Q: The target is a GGDEF domain-containing protein from Marinobacter, possibly just one domain of it.

Target sequence: MACGSYTLAICQDVSEQRYLVTGLRNELDQERLLARTDPLTSIANIRSFRAELERSIERLSRYGRHFTLISIDLDNFKPINDDYGHAEGDKVLIDVGDTLKSGLRSGDFPARIGGDEFAVLLPDTDFDAARIFIPRLVETLENKMKKNDWPVTFSLGVVTFNETPGRVDKALMVADETMYLAKRSGKNRAAMRTFQ

Starting nanobody, numbered sequentially like the target: QVQLQESGGGLVQAGGSLRLSCAASGSSISGYNVGWYRQAPGKQREFVAISAKTFLIYAGSVKGRFTISRDNAKNTVYLQMNSLEPEDTAVYYCNVFNRGDDYWGQGTQVTVSA

The two are predicted to dock like this:
Amino acid sequence: MACGSYTLAICQDVSEQRYLVTGLRNELDQERLLARTDPLTSIANIRSFRAELERSIERLSRYGRHFTLISIDLDNFKPINDDYGHAEGDKVLIDVGDTLKSGLRSGDFPARIGGDEFAVLLPDTDFDAARIFIPRLVETLENKMKKNDWPVTFSLGVVTFNETPGRVDKALMVADETMYLAKRSGKNRAAMRTFQ
Amino acid sequence: QVQLQESGGGLVQAGGSLRLSCAASGSSISGYNVGWYRQAPGKQREFVAISAKTFLIYAGSVKGRFTISRDNAKNTVYLQMNSLEPEDTAVYYCNVFNRGDDYWGQGTQVTVSA
């Protein structure tokens, strides 16, 4: 062996350092996952979503690349928790997250931003494309709820940004207000607009 | 703190027009969303129109026939109703709202005869 008594001691030191580095890398990867994702649904958390939204705002400002932001609220979710317990409510949230994850294209960015609130970022998506996409998304979500006998529907605020909102908080506020008006116009619907 | 009073309802023949007004008192309606809802006998109250700060929303059944507007200086909300149909017969309610407040008028009857 190329490791005599002196060389063997060096080899053992290097092997121990490799195990430690591997262990530290695994811990770092776990921390990054927890910092970027919602622990219940495994889709992005609000922190990751805000970062991705900021990138879309920059691309709009620099290159004129329109994007669409969707704010989603679950109608009738609180009664699920009240009547059937939080474990059932968690199943609803998990299934919504899974449906968003599987129902979106590569590059689309779903997140859970609050208790029963979700958001979706559609990069490079103008109003006409969003108008085609949104009914498909709603149908998929509704079918998942019906399959599980959950009386949950969805109120969506859909905003296509043709001009920069300036800041992430402004974009989120506009989408949230649009979603709130979907609720006020009867729930179980999407309110869609452009931002100029 | 906002009190709303609707006016302008009445009986009209199909194809006719009416203009509803909703006078607000107590506080300015500037900064609020405003809307109109209606309730036919034996039915639930249904959405007609909303005027938000930056855009308008109409129920599909009234789009192109009804126009919501507001005059913040007069503290008044309007609903212009054209090409009225018997199915538009209802009590019409004015609504002024945001996330913290939700004010309603007492309603005005609109009746559309064949």
């Amino acid at each position: 062996m190329a490791c005599g008594s002196y060389t063997l001691a060096i080899c053992q030191d290097v092997s121990e350092q490799r195990y430690l580095v591997t262990g530290l890398r695994n811990e770092l990867d776990q921390e990054r996952l927890l910092a970027r994702t919602d622990p219940l649904t495994s889709i992005a958390n609000i922190r990751s979503f805000r970062a991705e939204l900021e990138r879309s705002i920059e691309r709009l400002s620099r290159y004129g690349r329109h994007f669409t932001l969707i704010s989603i609220d679950l109608d009738n979710f609180k009664p699920i928790n009240d009547d059937y317990g939080h474990a059932e409510g968690d199943k609803v949230l998990i299934d919504v997250g899974d449906t968003l994850k599987s129902g979106l294209r590569s590059g689309d960015f779903p997140a859970r931003i609050g208790g029963d609130e979700f958001a979706v970022l559609l990069p490079d998506t103008d109003f006409d494309a969003a108008r085609i996409f949104i009914p498909r998304l709603v149908e998929t979500l509704e079918n998942k709820m019906k399959k599980n006998d959950w009386p949950v529907t969805f109120s969506l605020g859909v905003v296509t940004f043709n001009e920069t909102p300036g800041r992430v908080d402004k974009a989120l506020m506009v989408a949230d207000e649009t979603m709130y008006l979907a609720k006020r116009s009867g729930k179980n619907r999407a309110a869609m607009r452009t931002f100029q | 703190q906002v009190q709303l009073q609707e006016s302008g309802g009445g009986l009209v023949q199909a194809g006719g027009s009416l203009r509803l007004s909703c006078a607000a008192s107590g506080s300015s309606i500037s900064g609020y969303n405003v809307g109109w809802y209606r309730q036919a006998p034996g039915k639930q109250r249904e959405f007609v129109a909303i005027s938000a700060k930056t855009f308008l929303i109409y129920a599909g059944s009234v789009k192109g026939r009804f126009t919501i507007s507001r005059d913040n200086a007069k503290n008044t909300v309007y609903l212009q109703m054209n090409s009225l149909e018997p199915e538009d017969t209802a009590v019409y309610y004015c609504n002024v709202f945001n996330r913290g407040d939700d004010y309603w008028g007492q309603g005005t009857q609109v009746t559309v005869s064949a």

A: Every structure and binding effect here comes from a computer model's judgment of the interface, not from measurement.

Q: What happens when the binder takes I57V and N98A?

A: This candidate is expected to be a much weaker binder than the starting design, our baseline. Its I57, in CDR2, rests against target L181, and the backbone of N98, in CDR3, hydrogen-bonds to target Y180. The mutant cannot be placed reliably. Valine shortens a hydrophobic contact and alanine might alter the loop's shape, but their effects cannot be separated.

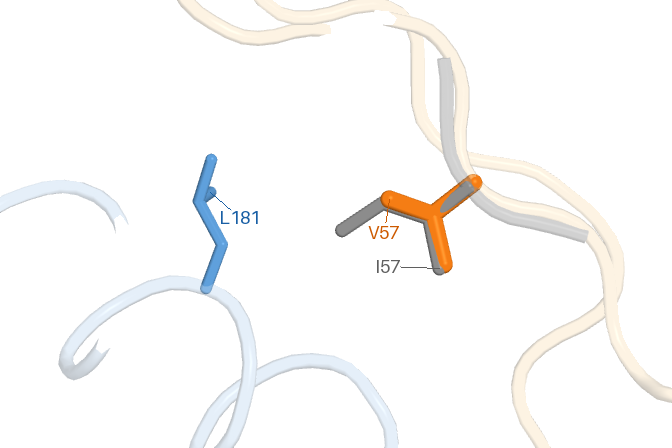
I57V beside target L181, overlaid on the earlier pose, with the old side chain gray, the new one orange and the target blue. Here and below, any dashes link polar atoms that lie close in one sampled model; only those that persist from model to model count as bonds in the text.

Q: What about N33F, in CDR1?

A: Predicted binding stays about level, and the baseline stands. N33 lies against target L181, whereas the phenylalanine meets target P135 in a different pose. This therefore says little about how an aromatic ring suits the original site.

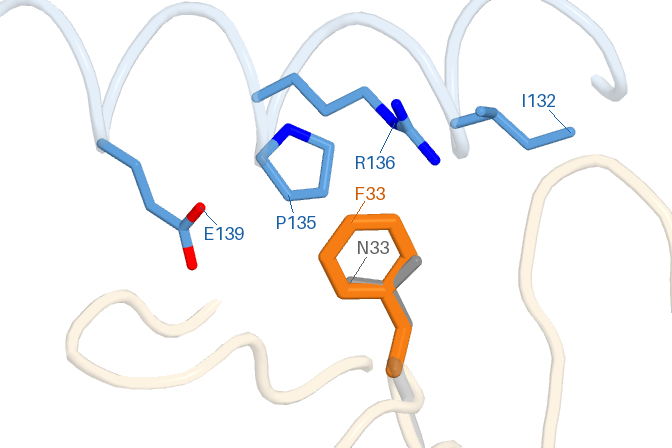
N33F near target I132, P135, R136 and E139, with the old binder overlaid on the new pose.

Q: And N33R together with D102R?

A: A far weaker binder is expected. Binder D102, in CDR3, forms a salt bridge with target R184, and N33 sits by L181. The mutant has no dependable placement, but arginine at 102 would plausibly repel R184, and another at 33 would bring charge beside a leucine.

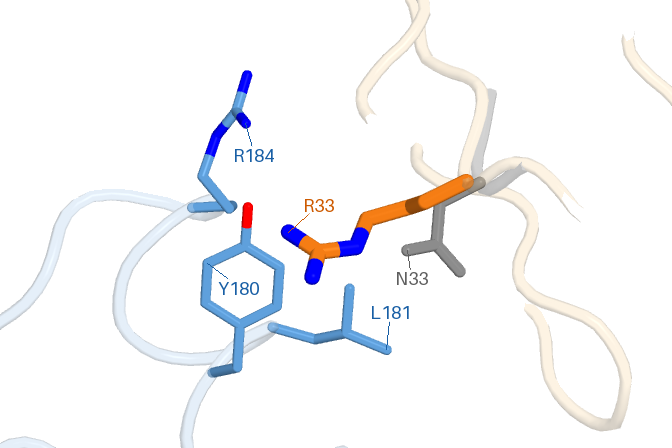
N33R overlaid on the earlier pose, near target Y180, L181 and R184.

Q: How do F97Y and D102E fare?

A: They are expected to weaken binding greatly. The binder's F97, in CDR3, nestles against target Y180, L181 and R184, while D102 pairs with that same arginine. Tyrosine adds only a hydroxyl and glutamate keeps the charge, yet no convincing pose emerges. At least one position may need a precise fit.

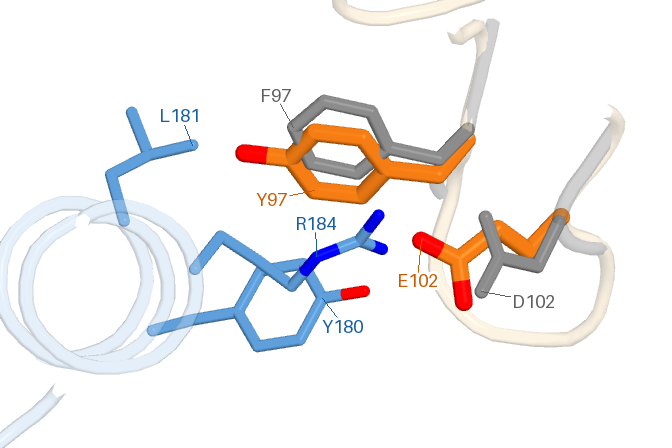
F97Y and D102E overlaid on the earlier pose, with target Y180, L181 and R184.

Q: Suppose I57V is paired with F97M.

A: That candidate is expected to bind much more weakly, with its position on the target uncertain. Both original residues touch target L181. A shorter side chain and a flexible one in place of a flat ring may cover it less well.

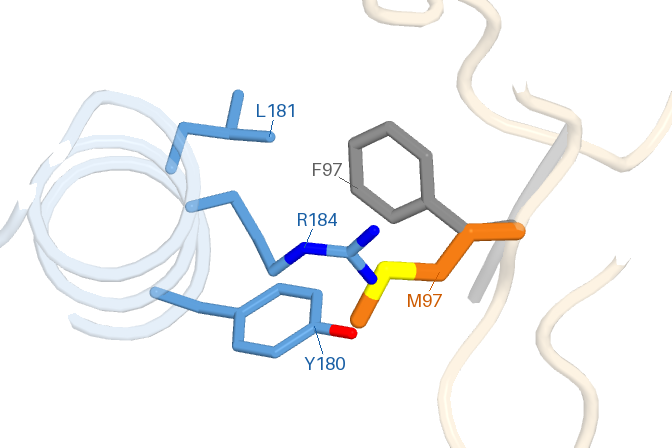
F97M overlaid on the earlier pose, by target Y180, L181 and R184.

Q: What do T54L and F97L do?

A: Predicted binding falls sharply. Leucine cannot make the hydrogen bond from T54, in CDR2, to target R193, and it lacks F97's broad face for Y180, L181 and R184. With no trustworthy pose, neither mutation can be singled out.

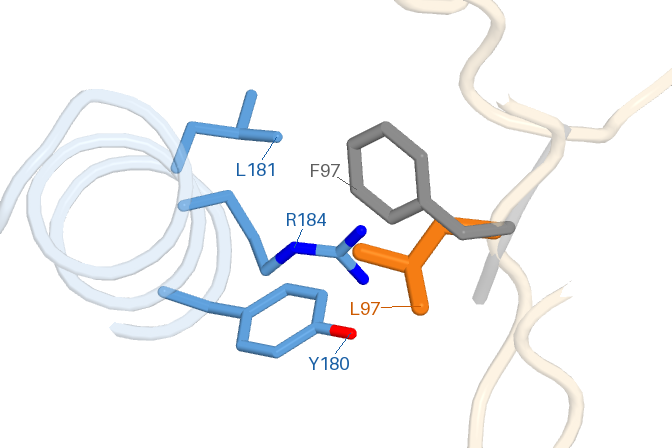
F97L overlaid on the earlier pose, alongside target Y180, L181 and R184.

Q: How about T54H with D102K?

A: This too is expected to be a far weaker binder, and its placement is unresolved. Histidine changes the binder's hydrogen-bonding partner for target R193, while lysine puts a positive charge where D102 attracts target R184. Repulsion is a reasonable suspect, though it is not tested alone.

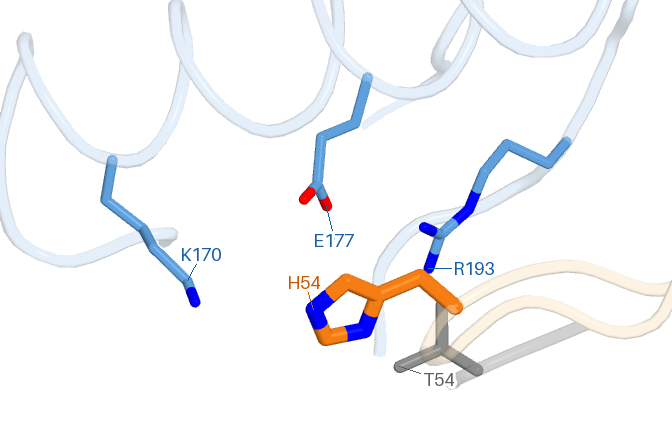
T54H overlaid on the earlier pose, near target K170, E177 and R193.

Q: What comes of A52S, in CDR2?

A: It is expected to be a stronger binder and becomes the baseline. Alanine and serine both just graze target L181, so the contacts do not explain the gain. The small hydroxyl might help settle the loop.

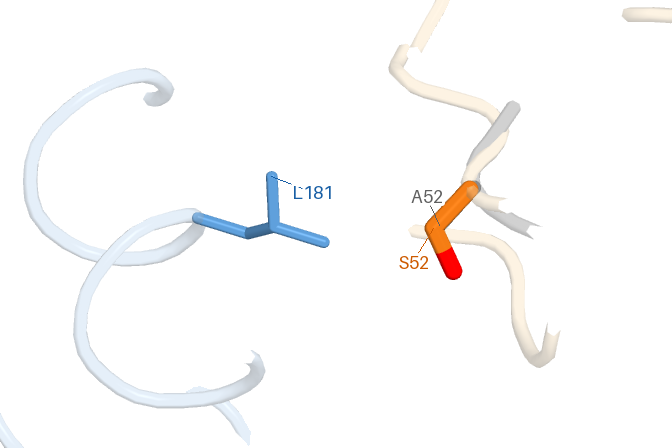
A52S beside target L181.

Q: With S52 in place, what about F55R and N98E?

A: The expectation is much weaker binding. Binder F55, in CDR2, lies against target T178, L181 and R193, and N98's backbone bonds to Y180. The mutant finds no reliable pose. Arginine at 55 may be unwelcome next to R193, though glutamate could also disturb CDR3.

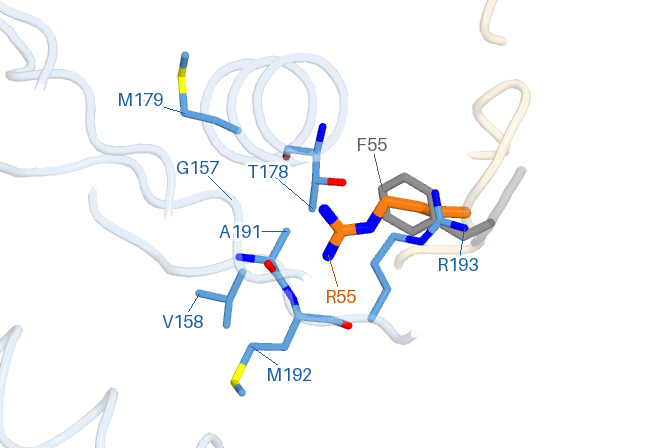
F55R overlaid on the earlier pose, near target residues including T178, A191, M192 and R193.

Q: And R99L with D102W?

A: A much weaker binder is predicted. In the baseline, R99 of CDR3 forms a salt bridge with target D176 and leans on Y180, while D102 pairs with R184. The mutant docks differently, with L99 against target N143 and K146, and W102 touching and hydrogen-bonding to N188. These contacts apparently cannot replace the two charge pairs.

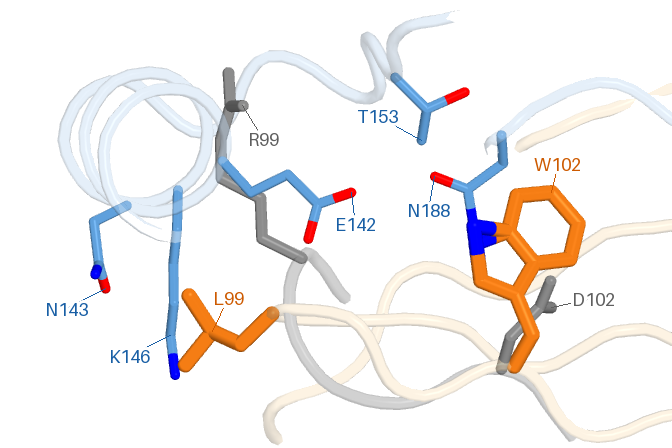
R99L and D102W near target N143, K146 and N188, with the old binder overlaid on the new pose.

Q: What does S52V do?

A: It is expected to make a far weaker binder. Serine brushes target L181, but with valine the complex becomes uncertain. Since alanine and serine are both accommodated, the branched side chain may be too bulky or may distort CDR2.

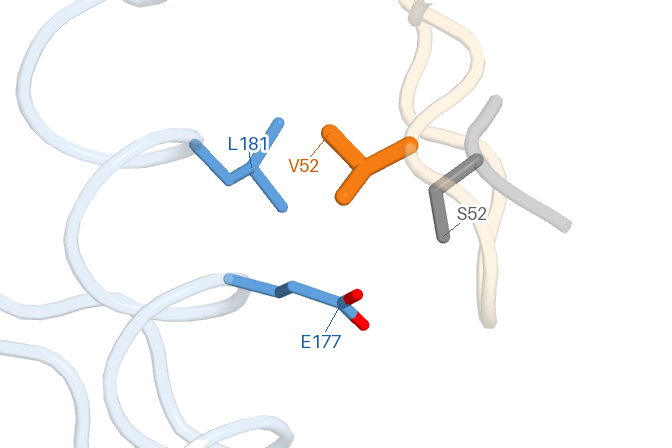
S52V near target E177 and L181.

Q: What about G100R, in CDR3?

A: Expected binding is essentially unchanged, so the baseline stays. Neither residue keeps a lasting contact with the target, which probably explains why such a large substitution is tolerated.

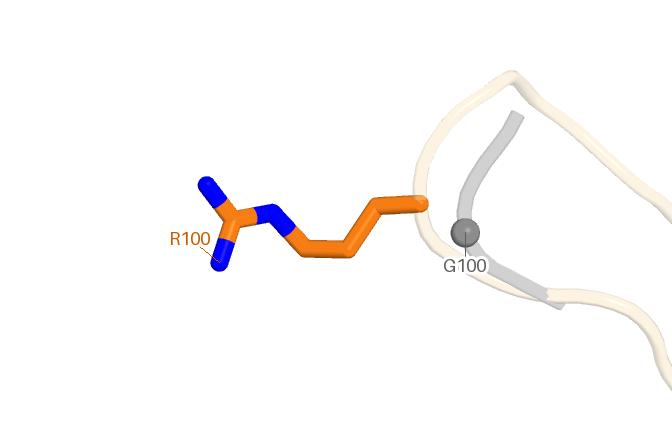
G100R, with no target residue close enough to draw.

Q: And I50L, in CDR2?

A: This candidate is expected to be a weaker binder. Both side chains contact target L181, R184 and S185, so the partners alone do not account for it. Isoleucine's branching may simply fit this stretch of helix better.

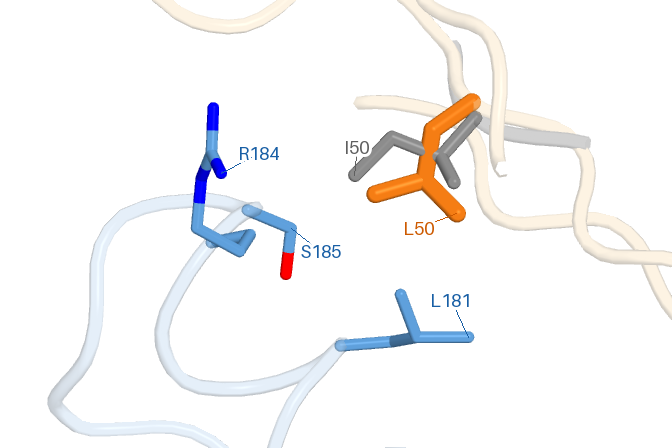
I50L against target L181, R184 and S185.

Q: What follows from K53G and D101A?

A: A much stronger binder is expected, and both mutations join the baseline. Neither position 53 in CDR2 nor 101 in CDR3 holds a steady target contact, before or after. Binder T54 even loses its hydrogen bond to target R193, so that bond appears dispensable. The loops may settle more favorably, but that is an inference, and neither mutation can take the credit alone.

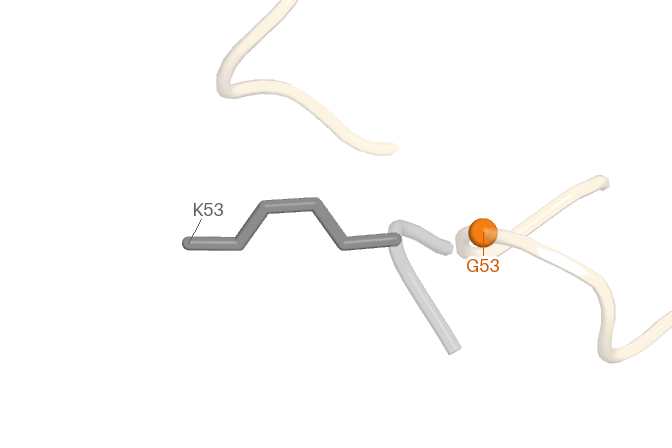
K53G, with no target residue within drawing range.

Q: On that baseline, how does F97S fare?

A: It is expected to bind far more weakly. The ring's contacts with target Y180, L181 and R184 vanish, serine finds no lasting partner, and the binder changes pose. As a single mutation, it gives the clearest sign that F97 anchors the interface.

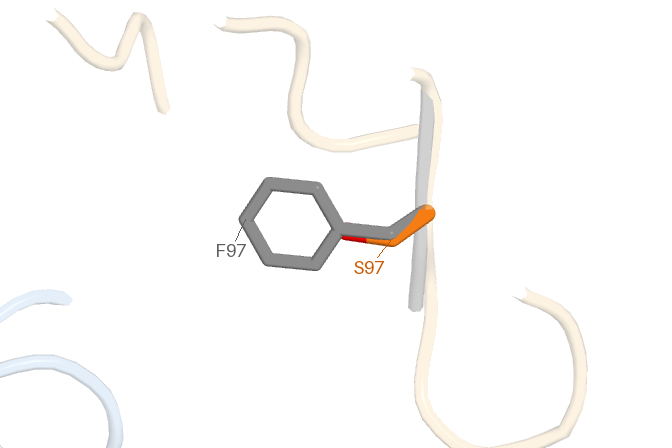
F97S, with the old binder overlaid on the new pose and no target residue near enough to draw.

Q: What about N33M with F97Q?

A: Predicted binding is far weaker. In the baseline, N33 lightly touches target Y180 and L181, and F97 sits firmly against both and R184. The mutant moves, with M33 against target P135 and Q97 just reaching R131. Losing the ring is the likelier cause, given F97S.

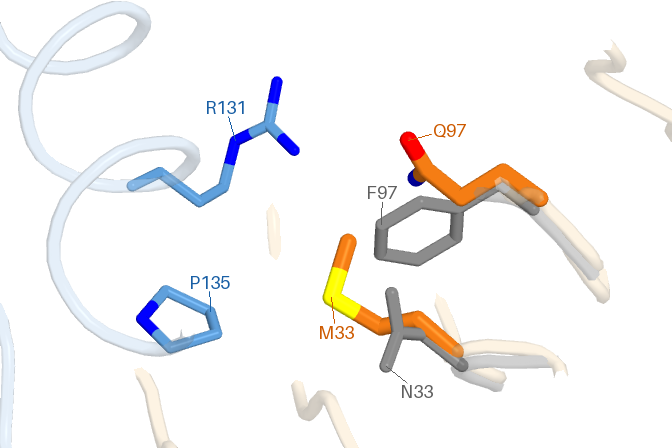
N33M and F97Q near target R131 and P135, with the old binder overlaid on the new pose.

Q: Which design comes out best overall?

A: The one carrying A52S, K53G and D101A. It is expected to be a much stronger binder than the start, and its interface is confidently modelled.

Its sequence: QVQLQESGGGLVQAGGSLRLSCAASGSSISGYNVGWYRQAPGKQREFVAISSGTFLIYAGSVKGRFTISRDNAKNTVYLQMNSLEPEDTAVYYCNVFNRGADYWGQGTQVTVSA

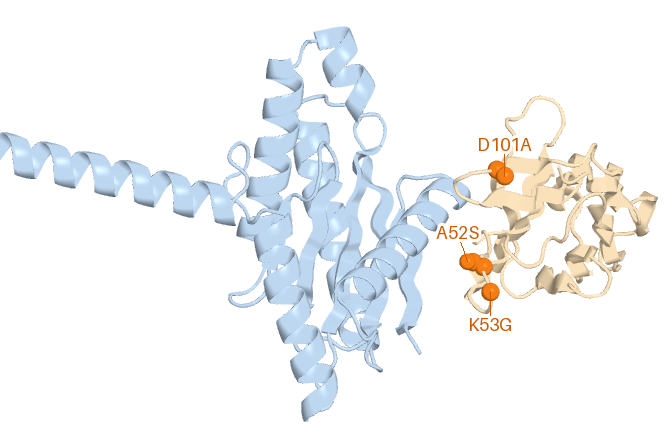
The final complex, with the target pale blue, the binder pale orange and the side chains that differ from the start as orange spheres.

Q: So what does this target want from a binder?

A: The predictions favor hydrophobic cover for the target helix around Y180, L181, R184 and S185. Binder F97 is central, and every candidate replacing it fares much worse, although most carry a second mutation. I50, I57 and framework F47 extend the cover, with isoleucine preferred over leucine at 50. F55 reaches from target L181 to the strand residues A191, M192 and R193.

Around that patch, the modelled interface pairs complementary charges: binder R99 with target D176 and E177, and binder D102 with target R184. Binder N95 also hydrogen-bonds to R184, framework Y37 to its backbone, and the backbone of N98 to target Y180.

The predictions further favor a small residue at binder position 52, serine best among those tried, and the combination of G53 and A101 away from direct contact. They argue against valine at 52, against giving up F97 and, less certainly because those mutations come in pairs, against positive charges facing target R184 or R193.